# Fitting a minibinder to an inhibitor I9 domain

The binder covers a stretch of β-sheet and its adjoining loops on the inhibitor I9 domain of alkaline proteinase from Hapsidospora chrysogena. This surface mixes aromatic and aliphatic side chains with charged ones, most of them acidic.

Target sequence: KYIVTLKEGASNFDSHISWVSDIHKRSLSRRSTAGIEKEFHIDTFNAYVGEFDETTIEEIKNNPDVLEVEEDQIWHL

Starting binder, 86 residues: SLPSLRGVFIRVLSEVEDEAKAKGLSKEEIKEAFVRKIEENPIYRRAFDDAKKRPEGRRELKKFDRNLDKFAEELEEEIKEELANQ

Co-folded model of the target and the binder:
């Protein structure tokens, strides 16, 4: 599971979400990964959380609107 | 590795969204739940406490506070609309 943050003020959040959804639908692991699970579109703060295979996350990392990709780890203490 | 401050913020927003929709929380209750989830998790609490020690971290926390307020307002409206449509 991954947390993806877009560059501040990204003007095309909906287009980015659609693009990510299309990549996920075409992925070989589509049935075993949920894709986008939650979106946060708050003024200039744009992020989403989802489950993606490695091929898909690499495409996301290469998108010029993406600021950061972080793997969401279970925090057990 | 330790989670980033931004990652903690997003993770807690996700948890608060689930709780708010399950319980029908108001804007104020959403913001209170956010704070509670930070305080109850030592890793989350430490990330916020450490950020307060740095000028850039304090600036980021101010942005998060504004974003939390907006998030809570929008989430409350979404919940009200869902209840109205039942």

All structures and binding effects described here are inferred by computation rather than observed in experiments. Each round mutates the best binder so far, the incumbent, and is judged against it. Mutations carry forward only when a variant becomes the new incumbent.

## The N-terminal loop and the helical faces

Problem 1. What happens when proline 3 to aspartate, arginine 6 to histidine and tyrosine 44 to leucine are combined?

Solution. Predicted binding is greatly reduced. In the starting design, loop residue Pro3 and helix 3 residue Tyr44 rest on the target's Trp75, while Arg6 in helix 1 touches target Thr5 and pairs with target Glu68. The variant cannot be placed reliably, and no single mutation can be blamed.

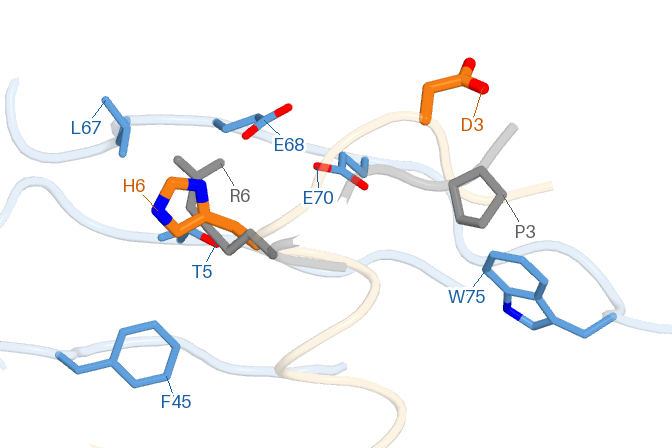
Arginine 6 to histidine and proline 3 to aspartate near target Thr5, Glu68 and Trp75, with old side chains gray, new ones orange and target residues blue. Only one of the repeated predictions is pictured each time, with dashes for its possible hydrogen bonds; the text follows the consensus of the predictions, so the two can differ.

Problem 2. How does asparagine 67 to leucine, in helix 4, fare?

Solution. It is expected to enhance affinity, and this variant becomes the incumbent. Both side chains lie against the target's Ile42 and Phe45. Leucine probably suits these nonpolar neighbors better than an amide, which needs hydrogen-bond partners when buried.

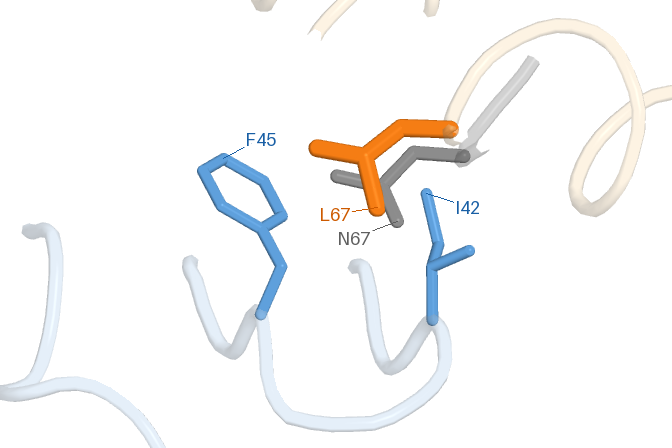
Asparagine 67 to leucine beside target Ile42 and Phe45.

Problem 3. What does tyrosine 44 to asparagine do?

Solution. Predicted binding is essentially unchanged. Although Tyr44 meets the target's Trp75 in the starting model, it has no consistent contact in the incumbent, and asparagine makes none either.

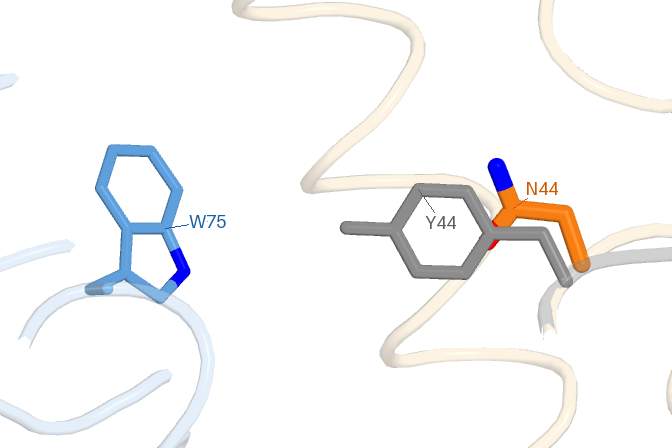
Tyrosine 44 to asparagine, with target Trp75.

## Helix 1 and the loop before it

Problem 4. What follows from isoleucine 10 to valine, in helix 1?

Solution. Predicted binding is improved, and Val10 joins Leu67 in the incumbent. Valine keeps isoleucine's contacts with the target's Ile3, Phe40 and Phe45. Being one carbon smaller, it may let the helix sit more snugly: binder Arg6 now reaches target Phe45, and binder Ser14 reaches target Phe40, although binder Glu17 loses its salt bridge to target Lys38.

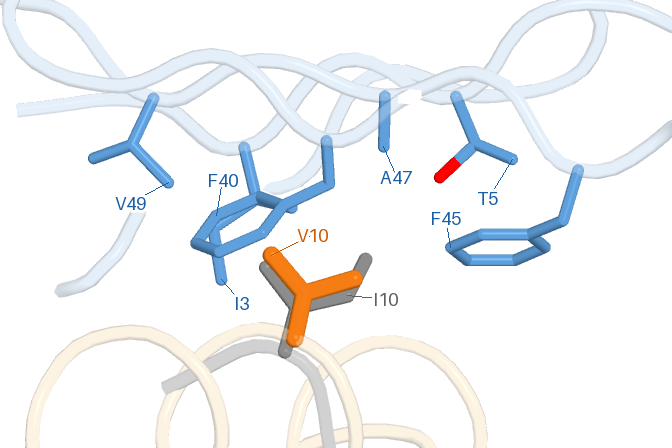
Isoleucine 10 to valine among target Ile3, Phe40 and Phe45.

Problem 5. How does proline 3 to arginine compare?

Solution. It is predicted to be harmful. The side chain leaves the target's Trp75 for its Glu68, and binder Ser4 loses a backbone hydrogen bond to target Glu70. An acidic neighbor apparently cannot repay the loss of proline's ring against tryptophan.

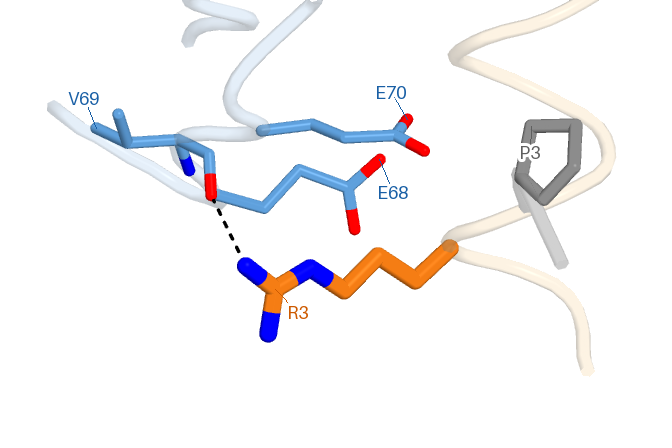
Proline 3 to arginine near target Glu68 and Glu70, with the old binder superimposed on the new pose.

Problem 6. What is the effect of leucine 13 to aspartate, further along helix 1?

Solution. It is expected to reduce affinity sharply. Aspartate still touches the target's Phe40 and adds a salt bridge to its Lys38, but binder Ser14 trades its packing against both for a hydrogen bond to that lysine. Placing a carboxylate where leucine covered an aromatic ring probably costs more than the new bonds return.

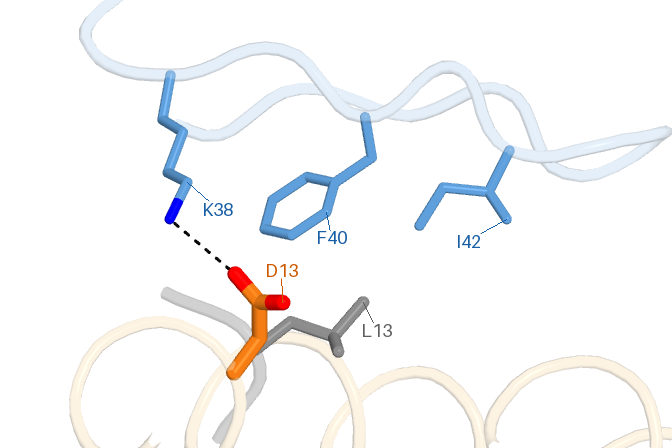
Leucine 13 to aspartate beside target Lys38 and Phe40.

Problem 7. Does arginine 11 to leucine, in the same helix, change anything?

Solution. It is predicted to be neutral, so Arg11 stays. Leucine gives up the salt bridge to target Asp72 and the contact with target Trp75, but still touches that aspartate and gains target Ile3. New nonpolar packing may offset the losses.

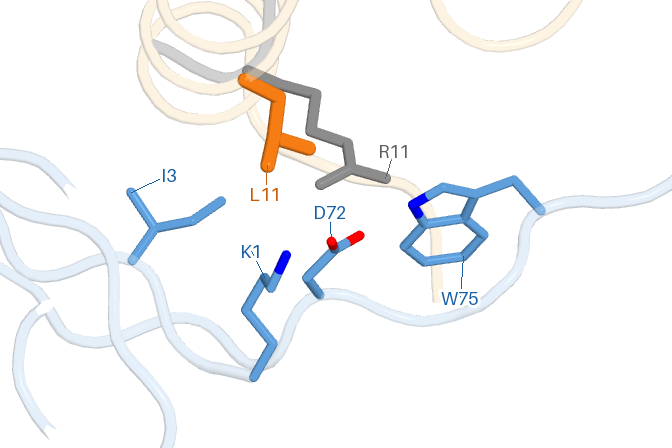
Arginine 11 to leucine near target Ile3, Asp72 and Trp75.

Problem 8. What about valine 10 to arginine?

Solution. It is predicted to be strongly deleterious. No dependable bound arrangement emerges. Valine's place among the target's Ile3, Phe40 and Phe45 probably offers neither room for arginine nor a partner for its charge.

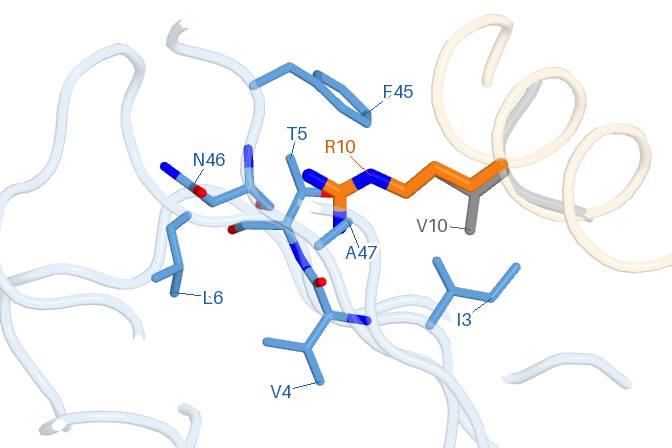
Valine 10 to arginine, overlaid on the earlier pose, with target Ile3, Phe45 and Ala47.

Problem 9. How do leucine 13 to tyrosine, serine 14 to phenylalanine and phenylalanine 71 to isoleucine fare together?

Solution. Predicted binding is much reduced. Position 13 keeps target Phe40, and position 71 in helix 4 keeps target Phe40 and Ile42. Position 14 holds target Lys38 but exchanges target Phe40 for Glu39 and Val49, while binder Val10 also loses that phenylalanine. Added bulk may disturb the seating of helix 1, though the three effects cannot be separated.

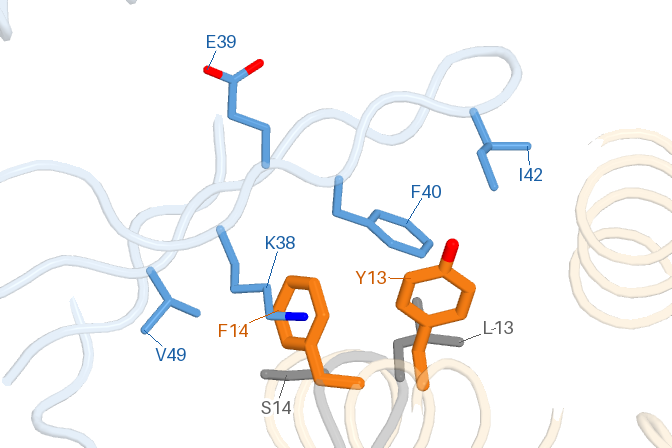
Serine 14 to phenylalanine and leucine 13 to tyrosine near target Lys38, Glu39, Phe40 and Val49.

## The target's Phe45 region and outlying loops

Problem 10. What comes of lysine 63 to glutamate, in helix 4?

Solution. It is predicted to be harmless, though no gain, and Lys63 stays. A salt bridge with the target's Glu8 becomes a close pair of negative charges. Water around this target loop may screen both attraction and repulsion.

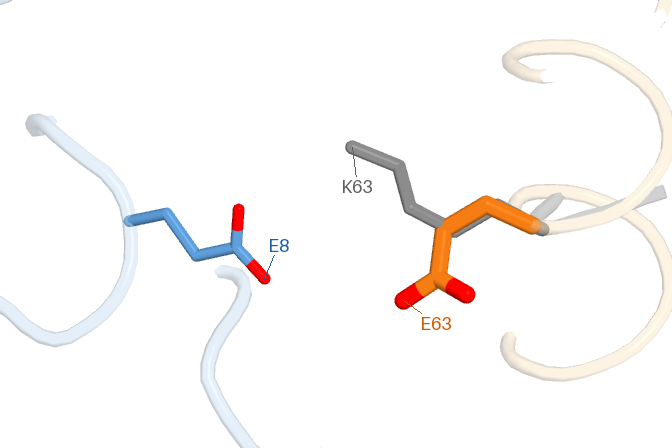
Lysine 63 to glutamate beside target Glu8.

Problem 11. How does the design respond to phenylalanine 9 to serine, in helix 1?

Solution. Predicted binding is heavily reduced. Phe9 lies against the target's Phe45, whereas serine makes no lasting contact. Losing that aromatic packing is the likely cause.

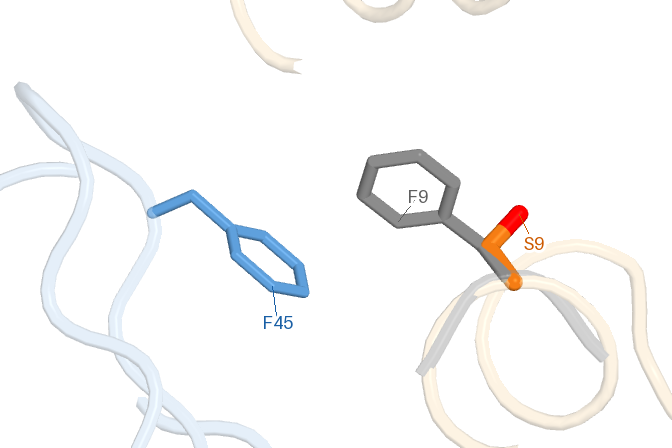
Phenylalanine 9 to serine beside target Phe45.

Problem 12. And phenylalanine 64 to isoleucine, in helix 4?

Solution. Predicted binding is about unchanged, and the incumbent stands. Phe64 only grazes the target's Phe45, so little seems to be lost when isoleucine makes no regular contact.

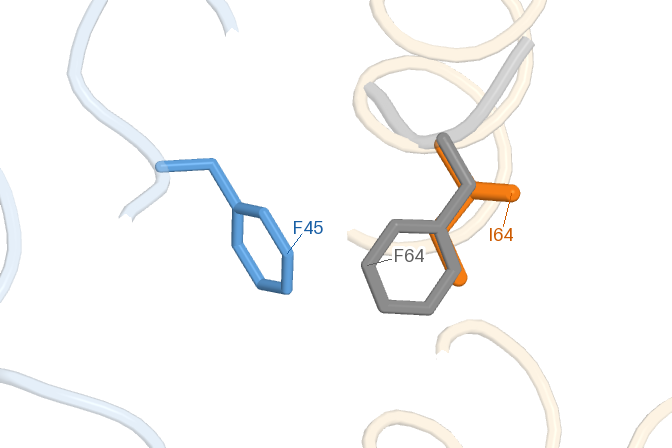
Phenylalanine 64 to isoleucine, with target Phe45.

Problem 13. What does proline 3 to tyrosine do?

Solution. It is expected to reduce affinity. Tyrosine meets the target's Gln73 and Ile74 and hydrogen-bonds to that glutamine's backbone, but leaves target Trp75. As with arginine, new contacts seem not to replace proline's fit or rigidity.

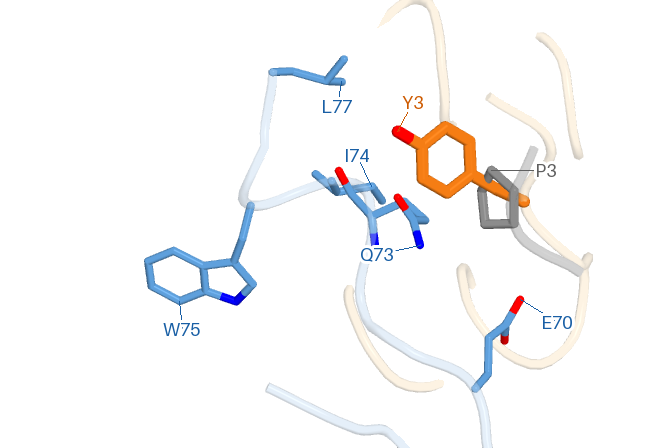
Proline 3 to tyrosine near target Gln73, Ile74 and Trp75.

Problem 14. How does valine 10 to tyrosine fare?

Solution. It is predicted to be very harmful. The model finds no convincing complex. Tyrosine is uncharged, which suggests that bulk is enough to spoil the fit against the target's Ile3, Phe40 and Phe45.

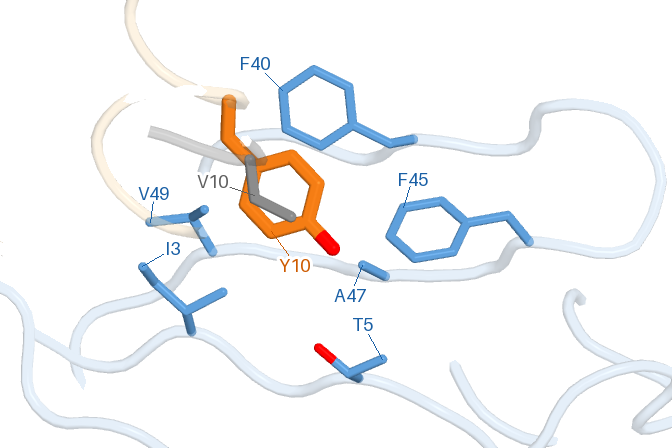
Valine 10 to tyrosine among target Ile3, Phe40 and Phe45.

Problem 15. What happens with valine 10 to lysine?

Solution. Predicted binding is severely reduced, and the binder's placement is again uncertain. Despite its flexibility, lysine presumably brings too much length and charge to this nonpolar site.

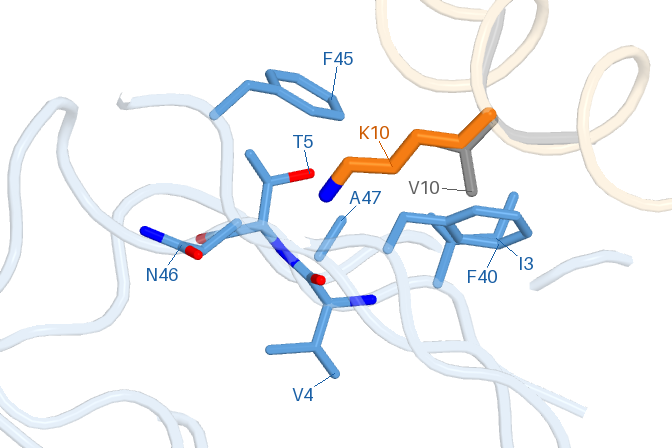
Valine 10 to lysine, overlaid on the earlier pose, with target Ile3, Phe40 and Phe45.

## The helical bundle and its contact face

Problem 16. What is the effect of arginine 36 to lysine, in helix 2?

Solution. It is predicted to be neutral and is not kept. Neither side chain consistently reaches the target, and the positive charge is preserved.

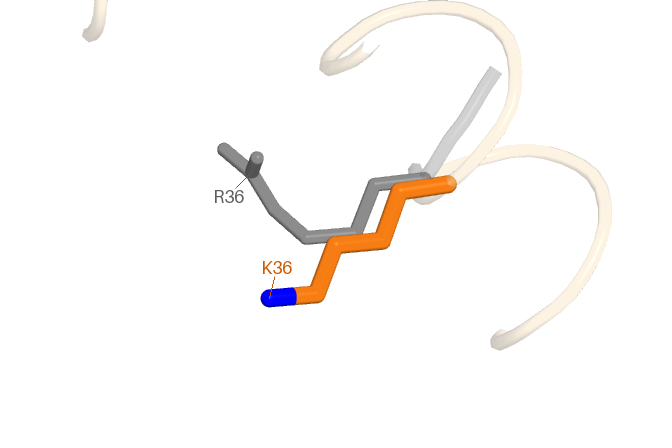
Arginine 36 to lysine, with no target residue near enough to draw.

Problem 17. What follows from valine 35 to proline, alanine 47 to valine and glutamate 60 to leucine, in helices 2, 3 and 4 respectively?

Solution. Predicted binding is greatly improved, and all three enter the incumbent. None of these positions holds a contact with the target before or after. Elsewhere, binder Ser4 moves a hydrogen bond from target Glu70 to Glu68, binder Arg6 leaves target Thr5 and Phe45 for target Leu67, and binder Ser14 gains a backbone hydrogen bond to target Lys38. These shifts do not clearly explain the gain. The binder's own packing may change, but no one mutation can be credited.

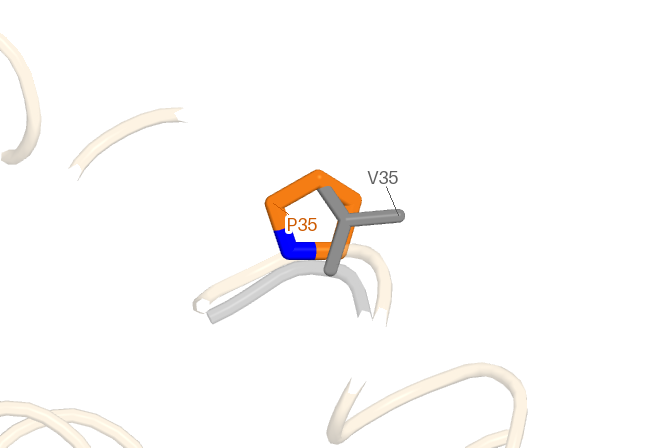
Valine 35 to proline, with no target residue near enough to draw.

Problem 18. How do leucine 13 to phenylalanine, arginine 66 to proline and lysine 70 to glutamate fare together?

Solution. The combination is predicted to be deleterious. Phe13 extends from target Phe40 to Ile42 and Phe45, while binder Phe9 loses target Phe45. Glu70 in the binder keeps target Ile42 but brings a like charge near target Asp43. Position 66 stays off the target, although proline could distort helix 4. Any of these might contribute.

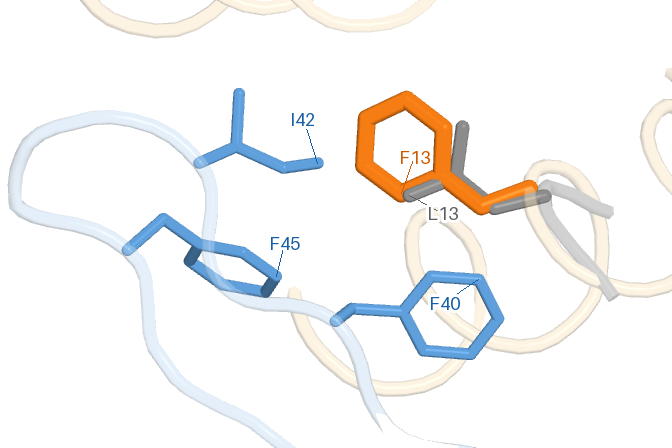
Leucine 13 to phenylalanine beside target Phe40, Ile42 and Phe45.

Problem 19. What comes of combining glycine 7 to histidine, valine 10 to methionine and isoleucine 43 to arginine?

Solution. They are expected to reduce affinity greatly. The binder shifts on the target. Where glycine in helix 1 merely brushes the surface, histidine presses against target Ile3, Glu70 and the loop from Asp72 to Ile74. Methionine adds target Ala47 to valine's contacts, and arginine in helix 3 loses isoleucine's hold on target Trp75, His76 and Leu77. Crowding and lost nonpolar contact are both plausible causes.

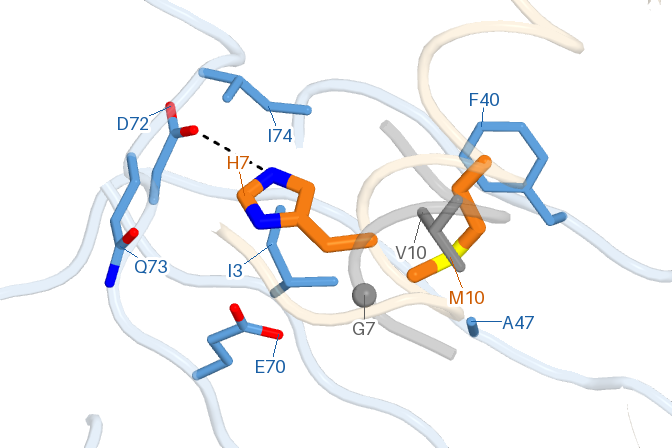
Valine 10 to methionine and glycine 7 to histidine near target Ile3, Phe40, Ala47 and Asp72.

## What this target wants

The best design carries isoleucine 10 to valine, valine 35 to proline, alanine 47 to valine, glutamate 60 to leucine and asparagine 67 to leucine. Its predicted binding is much improved over the start, and its interface is modelled with confidence.

Best design: SLPSLRGVFVRVLSEVEDEAKAKGLSKEEIKEAFPRKIEENPIYRRVFDDAKKRPEGRRLLKKFDRLLDKFAEELEEEIKEELANQ

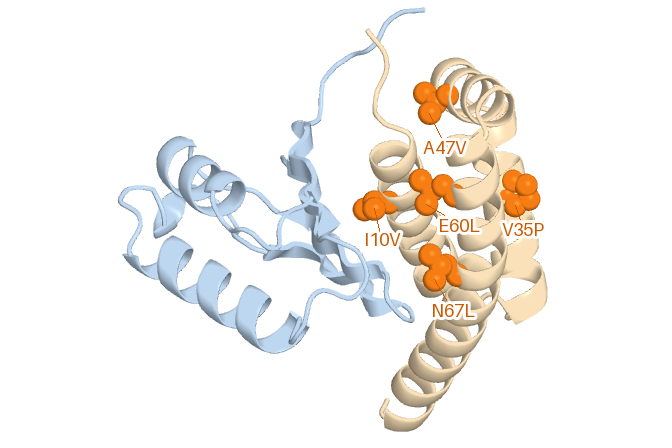
The whole final complex, with the target pale blue, the binder pale orange and side chains that differ from the start as orange spheres.

The predictions favor a closely fitted nonpolar face over the target's Ile3, Phe40, Ile42 and Phe45. On the binder, that means a small valine at 10, an aromatic ring at 9 and leucines at 13 and 67, with Phe71 alongside. Proline is preferred at 3, against the target's Trp75. Binder Ile43 covers the same target loop, though neither it nor Phe71 is tested alone. Away from the interface, binder Pro35, Val47 and Leu60 are favored as a set.

The salt bridges from binder positions 11 and 63 appear dispensable, and positions 36, 44 and 64 tolerate the single mutations tried. The predictions argue against bulk or charge at 10, an acid at 13, a small polar residue at 9, and giving up established nonpolar packing for a new salt bridge or hydrogen bond.